# Swapping side chains on a minibinder for a Brassica ubiquitin-like protease

The target is a Brassica protein with a ubiquitin-like protease family domain, and its sequence may cover only part of that protein.

Target: MKEVQKVYTPMIWADRHWVGLAIDFRAGHVDILDLLPSLYDEEDVQRFLRPILQMLPYLIRYLVKNNSRDLSPFTCQRRTGTYENTRSGDCGPVCAKFMELHLFGDPYPHMSGLTDGMVDKFRQQYAMEAYKTIVLPSYY

Starting design: NDNTYRVLVLLFFENGDVLAIVFDVDDDDDDRVVIRSIRATTRSGRISIRIVARRRRRRDGKDIIIIRALLRNRGRYRLYIVIVVFDDD

Computed backbone of the complex, before any changes:
């Protein structure tokens, strides 16, 4: 059985702001991929993340059975120097793209090099993927 | 058995809700993930969940499971993308 090394998952803050989480199980650390870091300060970020950071060591030990890590909470930090987006409605698509770029080692255009125009293009792509997810089971 | 592993997906909401999705994966397929069972828990009880999972291989040879989950809650649709990266033994 292979061990889980990393998990990328979105998280919504205040029911309206999407961020990506890059969870590194070897390091016990979470990179936060936040497209608008001025919206919440570091006290807010720690408040949002604390339940997750405390739960992850227990969850891994319980579910994977292969974890030798202690039960100390994970650490977290927001990644700096990324593209910032203020347009309403874009945070979901940008969040997804950030996780994709982080997964592959931040290749071109990099999380720092995204533009509003690029976001317009991949927002439509992500909407089509949602459509396919809804429709696919109905053809069985 | 040795060809099966369990994937856990957690979606954390600021209001304290956690949606846990657990499914079993056969790892003897090429690019396909065979989902044998799905268990999902939430406090709301009104979430419709559709899951599509695919296996990919990253350039360094690590296996990646890409999960697209479409949730419908109170008439709102949300697409979640979760990526799990596995170590080599």
């Amino acid at each position: 059985m292979k061990e889980v090394q990393k998990v990328y998952t979105p998280m919504i803050w205040a029911d309206r702001h999407w961020v990506g989480l890059a969870i590194d199980f070897r390091a016990g650390h979470v990179d936060i991929l936040d497209l608008l870091p001025s919206l919440y300060d570091e006290e807010d970020v720690q408040r949002f993340l604390r339940p997750i950071l405390q739960m992850l060591p227990y969850l891994i030990r319980y579910l994977v059975k292969n974890n030798s890590r202690d039960l100390s909470p994970f650490t977290c930090q927001r990644r700096t120097g990324t593209y910032e987006n203020t347009r309403s409605g874009d945070c979901g698509p940008v969040c997804a793209k950030f996780m994709e770029l982080h997964l592959f080692g931040d290749p071109y255009p990099h999380m720092s090099g995204l533009t509003d125009g690029m976001v317009d293009k991949f927002r439509q792509q992500y909407a089509m993927e949602a459509y396919k997810t809804i429709v696919l089971p109905s053809y069985y | 058995n040795d060809n099966t592993y369990r994937v856990l997906v957690l979606l954390f909401f600021e209001n304290g809700d956690v949606l846990a999705i657990v499914f079993d994966v056969d790892d003897d397929d090429d690019d396909r993930v065979v989902i044998r069972s799905i268990r999902a828990t939430t406090r709301s009880g009104r979430i419709s969940i559709r899951i599509v999972a695919r296996r990919r291989r990253r350039r360094d040879g690590k296996d990646i499971i890409i999960i697209r989950a479409l949730l419908r809650n109170r008439g709102r649709y949300r697409l979640y993308i979760v990526i799990v990266v596995f170590d080599d033994d």

Every structure and outcome here comes from a prediction model, so effects on binding are presumably sensible guesses, with nothing measured.

The 89-residue binder lays its sixth strand along the target's Gln5 to Tyr8, pairing backbones through its own Ile83 and Val85. On its first strand, Leu8, Leu10 and Phe12 meet a nonpolar patch that includes the target's Met11, Ile52, Leu59 and Leu63. Salt bridges dot the rest of the interface. All swaps are in the binder, and each variant is built on and compared with the best design so far.

## F12I/E14L/V85D

Binder Phe12 touches the target's Met11 and Ile52, Glu14 touches its Ala14, and Val85 pairs with its Gln5 and Lys6. What happens when all three change?

The variant ranks far lower and cannot be placed reliably. Aspartate favors strands much less than valine does, which may disturb the pairing, though the other swaps could also be responsible.

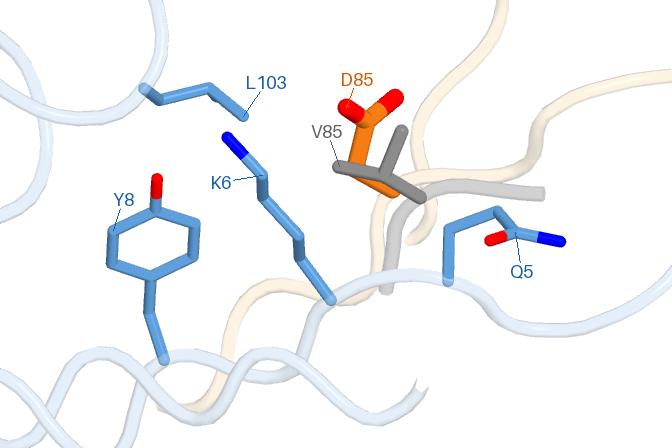
V85D beside the target's Gln5, Lys6, Tyr8 and Leu103, with the old side chain gray, the new one orange and target residues blue. The close-ups each come from a single predicted structure, whose polar contacts are dashed; the text goes by what most predictions agree on, which may be fewer bonds.

## A20V/R68F/V82I

Binder Ala20 has no lasting contact, Arg68 forms a salt bridge with the target's Glu129, and Val82 rests on its Thr9. How do three larger or greasier side chains fare?

They outperform the start by a wide margin in silico and are carried forward. Val20 reaches the target's Leu59, Ile82 stays on its Thr9, and Phe68 covers its Glu129, Ala130, Thr133 and Ile134. Burying that helical surface plausibly outweighs the lost salt bridge, but no swap can claim sole credit.

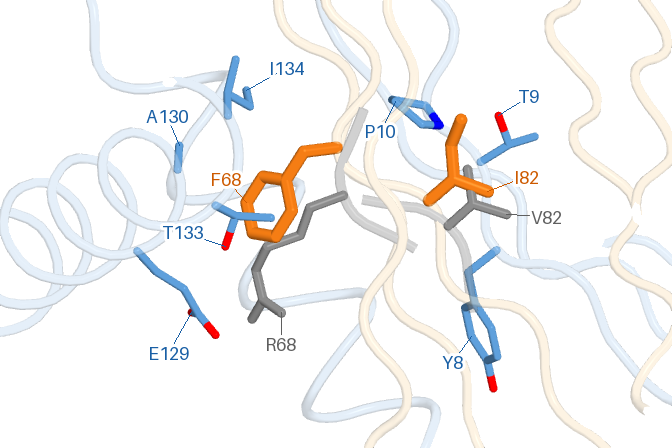
R68F and V82I with the target's Thr9, Glu129, Ala130, Thr133 and Ile134.

## L8Q/L11E/R50E

What if binder Leu8, which lies against the target's Val4, Phe25 and Leu63, turns polar, while Leu11 and Arg50, grazing the target's Thr9 and Ile134 respectively, turn acidic?

The result is far inferior by the score, with no dependable binding arrangement. One likely cost is that glutamine has no hydrogen-bonding partners among those nonpolar side chains.

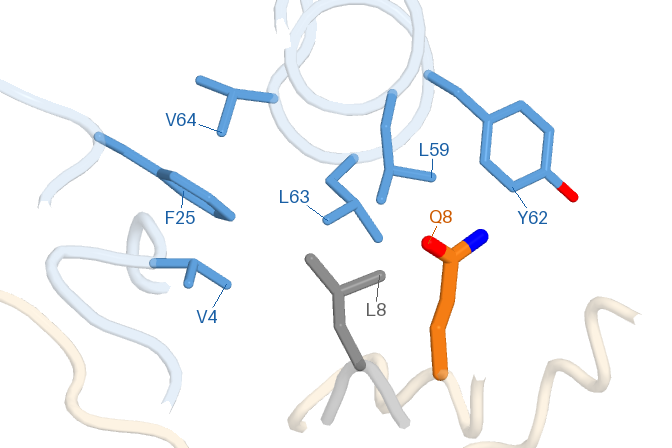
L8Q among the target's Val4, Phe25, Leu59 and Leu63.

## F12L/R76M/Y80L

Binder Phe12 contacts the target's Thr9, Met11, Ile23 and Ile52, Arg76 bridges to its Asp15, and Tyr80 leans on its Pro10 and Trp18. Can aliphatic side chains do these jobs?

This variant ranks much lower. Leu80 keeps both partners, but Leu12 retains only the target's Met11 and Ile52, and Met76 loses hold. A less filled pocket and a missing salt bridge may both contribute.

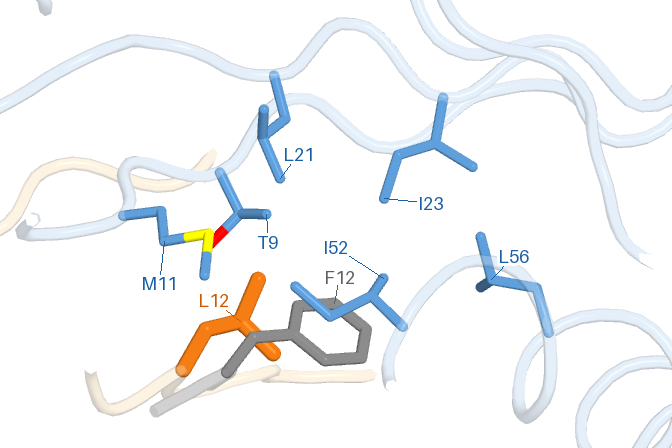
F12L near the target's Thr9, Met11, Ile23 and Ile52.

## R58L/F68V/D87E

Binder Arg58 touches the target's Phe104, Phe68 spans its Glu129 to Ile134 patch, and Asp87 meets its Gln5 and Arg26. What comes of shortening two and lengthening the third?

The variant underperforms in silico. Leu58 keeps its partner, and Glu87 keeps the bridge to the target's Arg26 while adding a backbone bond to its Glu3. Val68 reaches only the target's Thr133 and Ile134, so reduced coverage is a plausible cause.

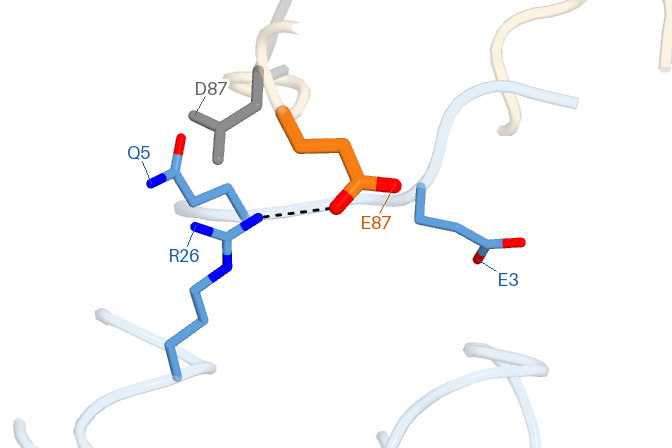
D87E beside the target's Glu3, Gln5 and Arg26.

## V18M/R78M/F86L

Binder Val18 touches the target's Met55, Arg78 engages its Ile12, Asp15 and Trp18, and Phe86 lies along its Lys2 to Val4. How do two methionines and a leucine compare?

They rank far lower, and the complex becomes uncertain. Giving up both a salt bridge and a broad aromatic face could explain this.

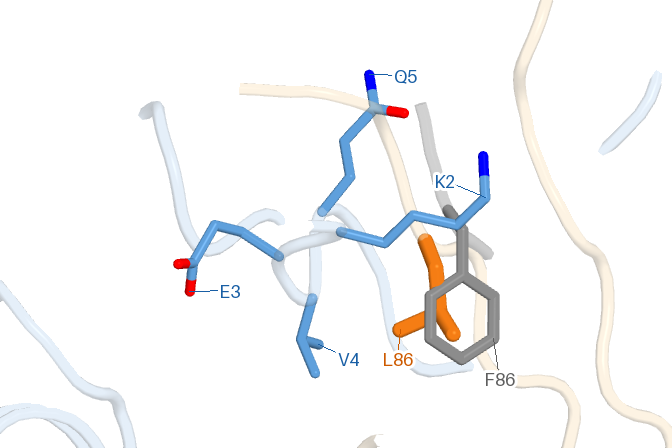
F86L along the target's Lys2, Glu3, Val4 and Gln5.

## L10I/F12Y/D63L

Binder Leu10 touches the target's Val7 and hydrogen-bonds to its Thr9, Phe12 sits by its Met11 and Ile52, and Asp63 bridges to its Lys2. What do an isomer, an added hydroxyl and a removed charge do?

By the score, the variant is greatly inferior. Ile10 shifts to the target's Leu59 and loses the hydrogen bond, Tyr12 keeps only its Ile52, and Leu63 makes no lasting contact. The hydroxyl may fit poorly in this largely nonpolar pocket.

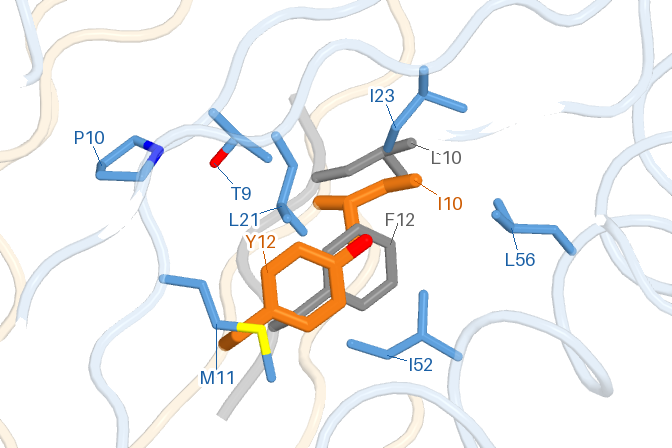
F12Y and L10I with the target's Thr9, Met11, Ile23 and Ile52.

## L8A/I83L/D87S

Binder Leu8 meets the target's Val4, Phe25 and Leu63, Ile83 pairs with its Tyr8 and touches its Met99, and Asp87 bridges to its Arg26. What follows from these three swaps?

The variant underperforms badly in silico, with no trustworthy placement. Alanine probably leaves a gap, serine lacks the charge for a bridge, and leucine favors strands less than isoleucine.

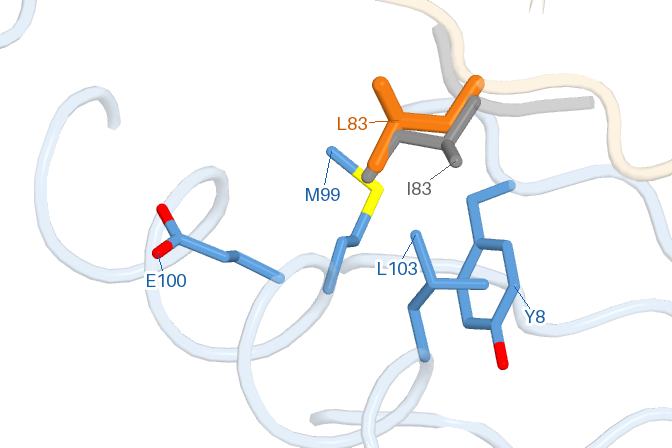
I83L near the target's Tyr8, Met99 and Leu103.

## D63Y/Y80W/D88Q

Binder Asp63 bridges to the target's Lys2, Asp88 brushes the same lysine, and Tyr80 rests on the target's Pro10 and Trp18. How does the design respond to two fewer acids and a bigger ring?

It ranks far lower and finds no convincing position. The lysine loses two potential partners, and tryptophan may crowd its site.

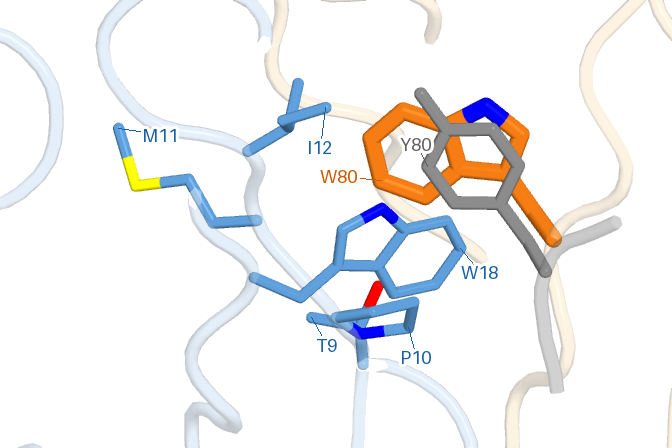
Y80W beside the target's Pro10, Ile12 and Trp18.

## R54N/V84A/V85G

Binder Arg54 has no regular partner, Val84 touches the target's Val4, and Val85 pairs with its strand while contacting its Lys6, Tyr8 and Leu103. What if all three shrink?

The variant is far inferior by the score, and its docking is unclear. Glycine removes the side chain and loosens the backbone, which likely undermines the strand pairing.

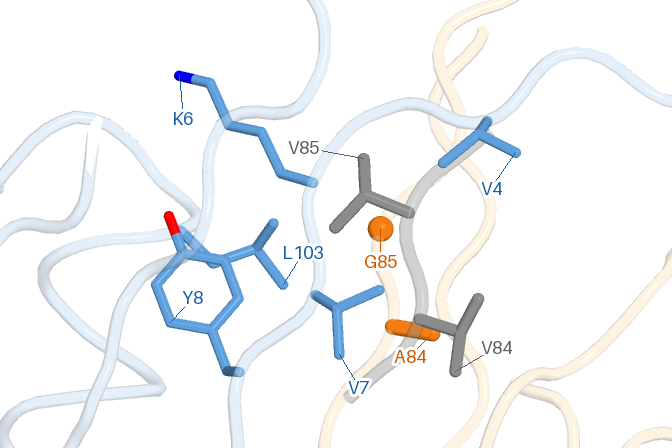
V85G and V84A with the target's Val4, Lys6, Tyr8 and Leu103.

## Y5W/L10Q/L11Q

Binder Tyr5 touches the target's Lys2, Leu10 meets its Val7 and Thr9, and Leu11 skims that threonine. How does the first strand take a tryptophan and two glutamines?

The variant ranks much lower, without a reliable pose. Adjacent glutamines may deprive the strand of nonpolar packing against the target or within the binder.

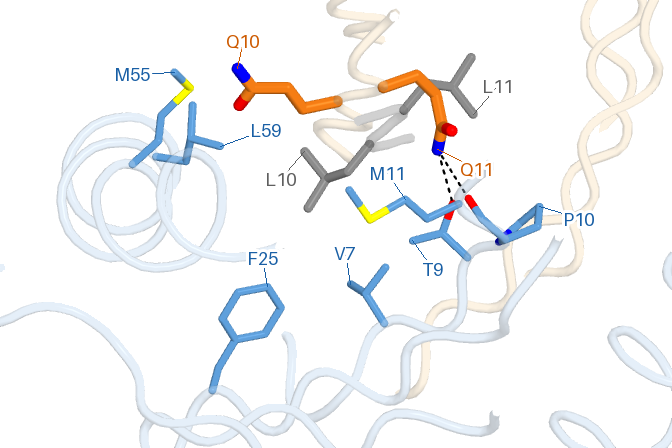
L10Q and L11Q near the target's Val7, Thr9, Met55 and Leu59.

## V33W/F68H/R76A

Binder Val33 grazes the target's Thr133, Phe68 covers the helix around that residue, and Arg76 bridges to the target's Asp15. What do tryptophan, histidine and alanine bring?

They underperform heavily in silico, leaving the binder's position in doubt. Histidine's smaller, polar ring may suit the helix poorly, although the added bulk or lost bridge could matter too.

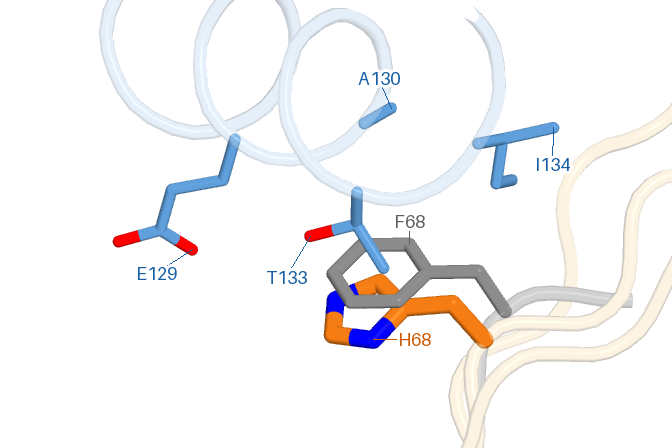
F68H against the target's Glu129, Ala130, Thr133 and Ile134.

## Y5F/E14D/I82V

Binder Tyr5 touches the target's Lys2, Glu14 touches its Trp13 and Phe48 and hydrogen-bonds to its Ala14 backbone, and Ile82 touches its Thr9. What does a small trim to each do?

The variant ranks lower. Phe5 and Val82 keep their partners, whereas Asp14 only brushes the target's Ile12 and Asp15. Its shorter reach may be part of the cost.

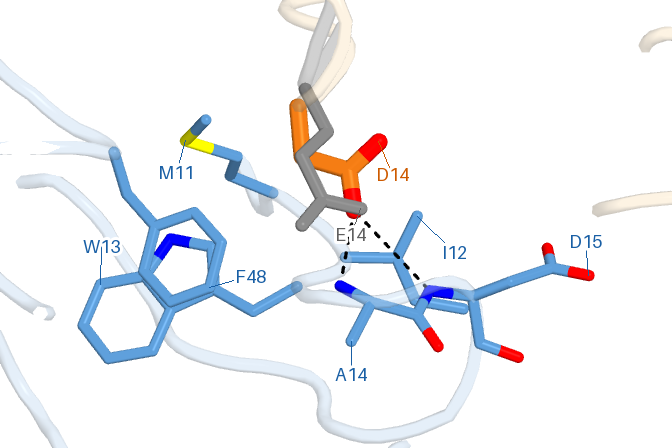
E14D near the target's Ile12, Trp13, Ala14, Asp15 and Phe48.

## R58I/I81Y/V84S

Binder Arg58 touches the target's Phe104, Val84 touches its Val4, and Ile81 lightly meets several target residues, including Ala96 and Tyr126. How does this mix of swaps compare?

It is about level by the score and is not kept. Ile58 holds its contact, Ser84 loosens, and Tyr81 settles against the target's Ala96, Glu100 and Tyr126, hydrogen-bonding to the glutamate. Gains and losses may cancel.

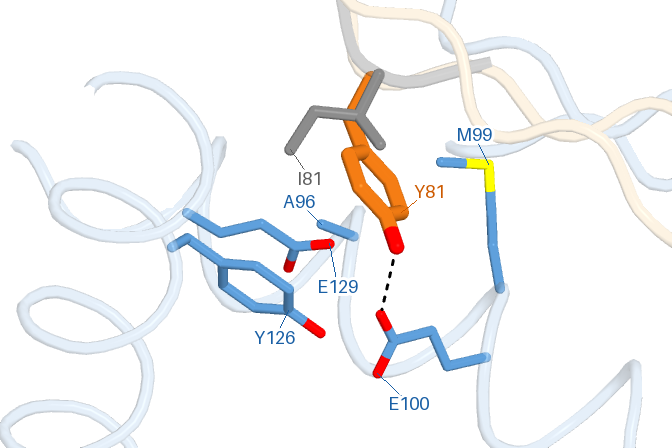
I81Y among the target's Ala96, Glu100 and Tyr126.

## Y80Q/I81R/V84N

Binder Tyr80 lies on the target's Pro10 and Trp18, Ile81 just reaches its Tyr126, and Val84 touches its Val4. What happens with glutamine, arginine and asparagine on the pairing strand?

The variant outperforms the best design so far in silico and replaces it. Gln80 and Asn84 keep the old contacts, while Arg81 lies against the target's Tyr126 and forms a salt bridge with its Glu129. Giving that glutamate a charged partner again is a plausible benefit, though it is never tested alone.

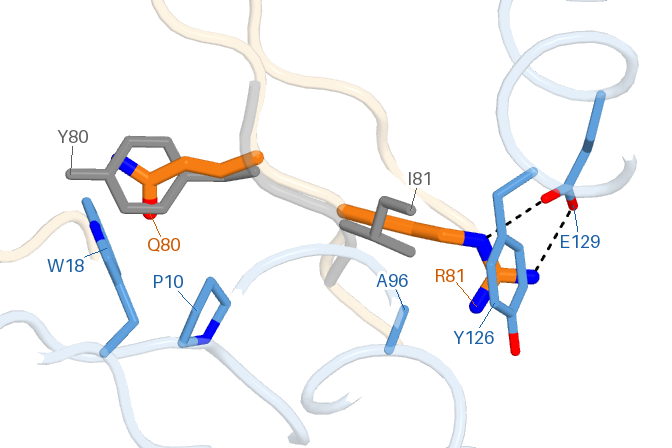
I81R and Y80Q with the target's Pro10, Trp18, Tyr126 and Glu129.

## I35R/I38V/K62R

Binder Ile35, Ile38 and Lys62 have no lasting target contacts. Does changing them matter?

The ranking hardly moves, and the swaps are dropped. Arg35 hydrogen-bonds to the backbone of the target's Ile134, Val38 stays clear, and Arg62 approaches the target's like-charged Lys6. Repulsion might offset the new bond.

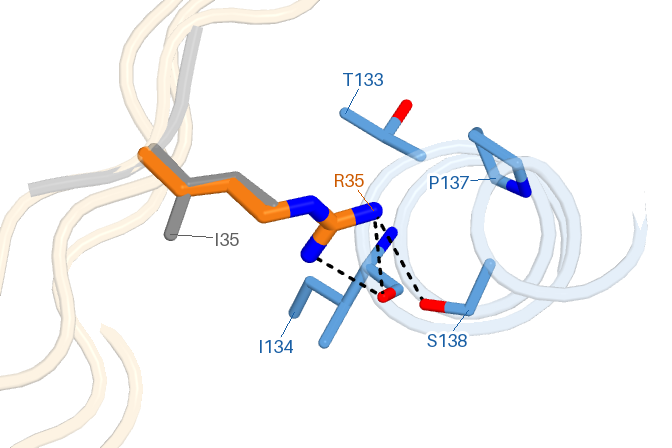
I35R near the target's Thr133, Ile134, Pro137 and Ser138.

## R50L/R58M/I83Y

Binder Arg50 hydrogen-bonds to the target's Ile134 backbone, Arg58 touches its Phe104, and Ile83 pairs with its Tyr8 and touches its Leu103. What is the effect of two fewer charges and a new ring?

The variant performs about equally in silico and is not adopted. Leu50 loses contact, Met58 keeps its partner, and Tyr83 preserves the pairing while adding the target's Met99. Neither arginine appears essential.

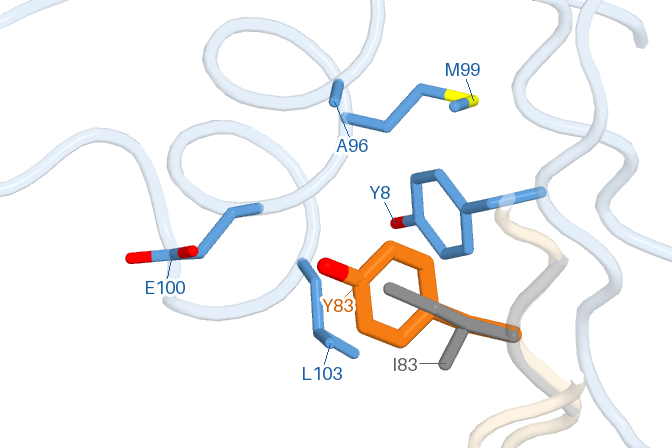
I83Y beside the target's Tyr8, Met99 and Leu103.

## F12Y/I66D/R81D

Binder Phe12 contacts the target's Met11, Leu21 and Ile52, Ile66 grazes its Glu129, and Arg81 bridges to that glutamate. How do a tyrosine and two aspartates fare?

They rank far lower, with no credible placement. Both acids would likely repel the target's Glu129, and the hydroxyl may again be unwelcome.

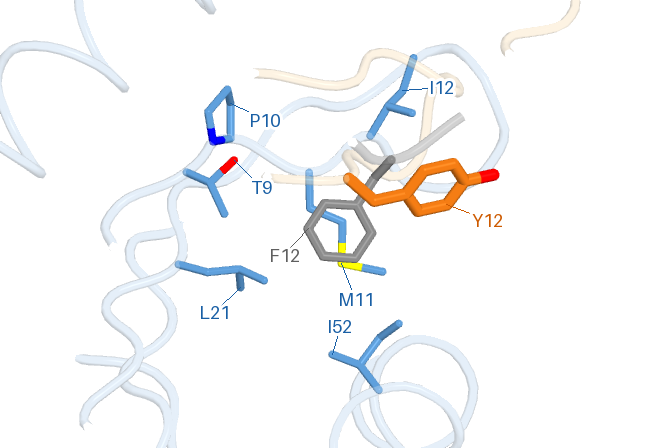
F12Y, with the variant laid onto the earlier design's pose, near the target's Met11, Leu21 and Ile52.

## F12I/I64R/I82M

Binder Phe12 occupies its pocket by the target's Met11, Leu21 and Ile52, Ile64 touches the target's Leu103, and Ile82 touches its Thr9. What does replacing these three do?

The variant is much inferior by the score, and no pose is well supported. Isoleucine may underfill the pocket, while arginine brings charge to a nonpolar contact.

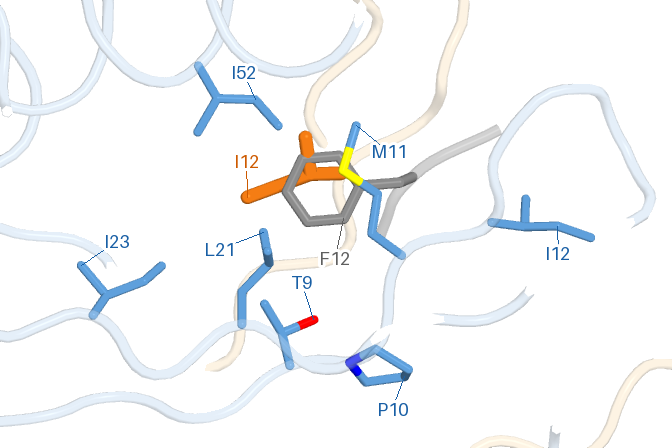
F12I among the target's Met11, Leu21, Ile23 and Ile52.

## The best design and what the target wants

The best design overall carries A20V/R68F/V82I and Y80Q/I81R/V84N. It ranks far higher than the start, and its interface is confidently predicted.

Final design: NDNTYRVLVLLFFENGDVLVIVFDVDDDDDDRVVIRSIRATTRSGRISIRIVARRRRRRDGKDIIIIFALLRNRGRYRLQRIINVFDDD

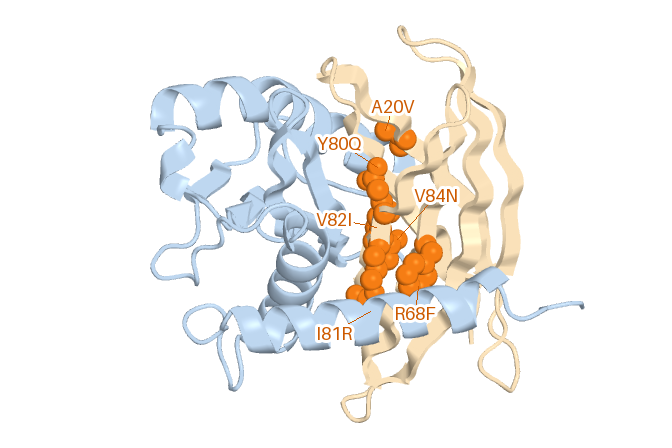
The whole final complex, with the target pale blue, the binder pale orange and side chains that differ from the start as orange spheres.

Because swaps always come in threes, lessons about single positions are inferences. The predictions favor a strand paired with the target's Gln5 to Tyr8, with strand-forming residues at binder positions 83 (isoleucine or tyrosine) and 85 (valine). They also favor nonpolar binder residues Leu8, Leu10, Phe12 and Val20 facing the target's hydrophobic patch. Every variant that replaces Phe12 ranks far lower.

On the target's Tyr126 to Ile134 helix, the preferred pairing is binder Phe68 for coverage and Arg81 for a salt bridge to the target's Glu129. Binder acids facing the target's Lys2 and Arg26 also seem worth keeping, while binder positions 58, 80 and 84 accept some variety.

The predictions argue against shrinking the hydrophobic anchors or making them polar, putting glycine or aspartate at binder position 85, and placing acids beside the target's Glu129.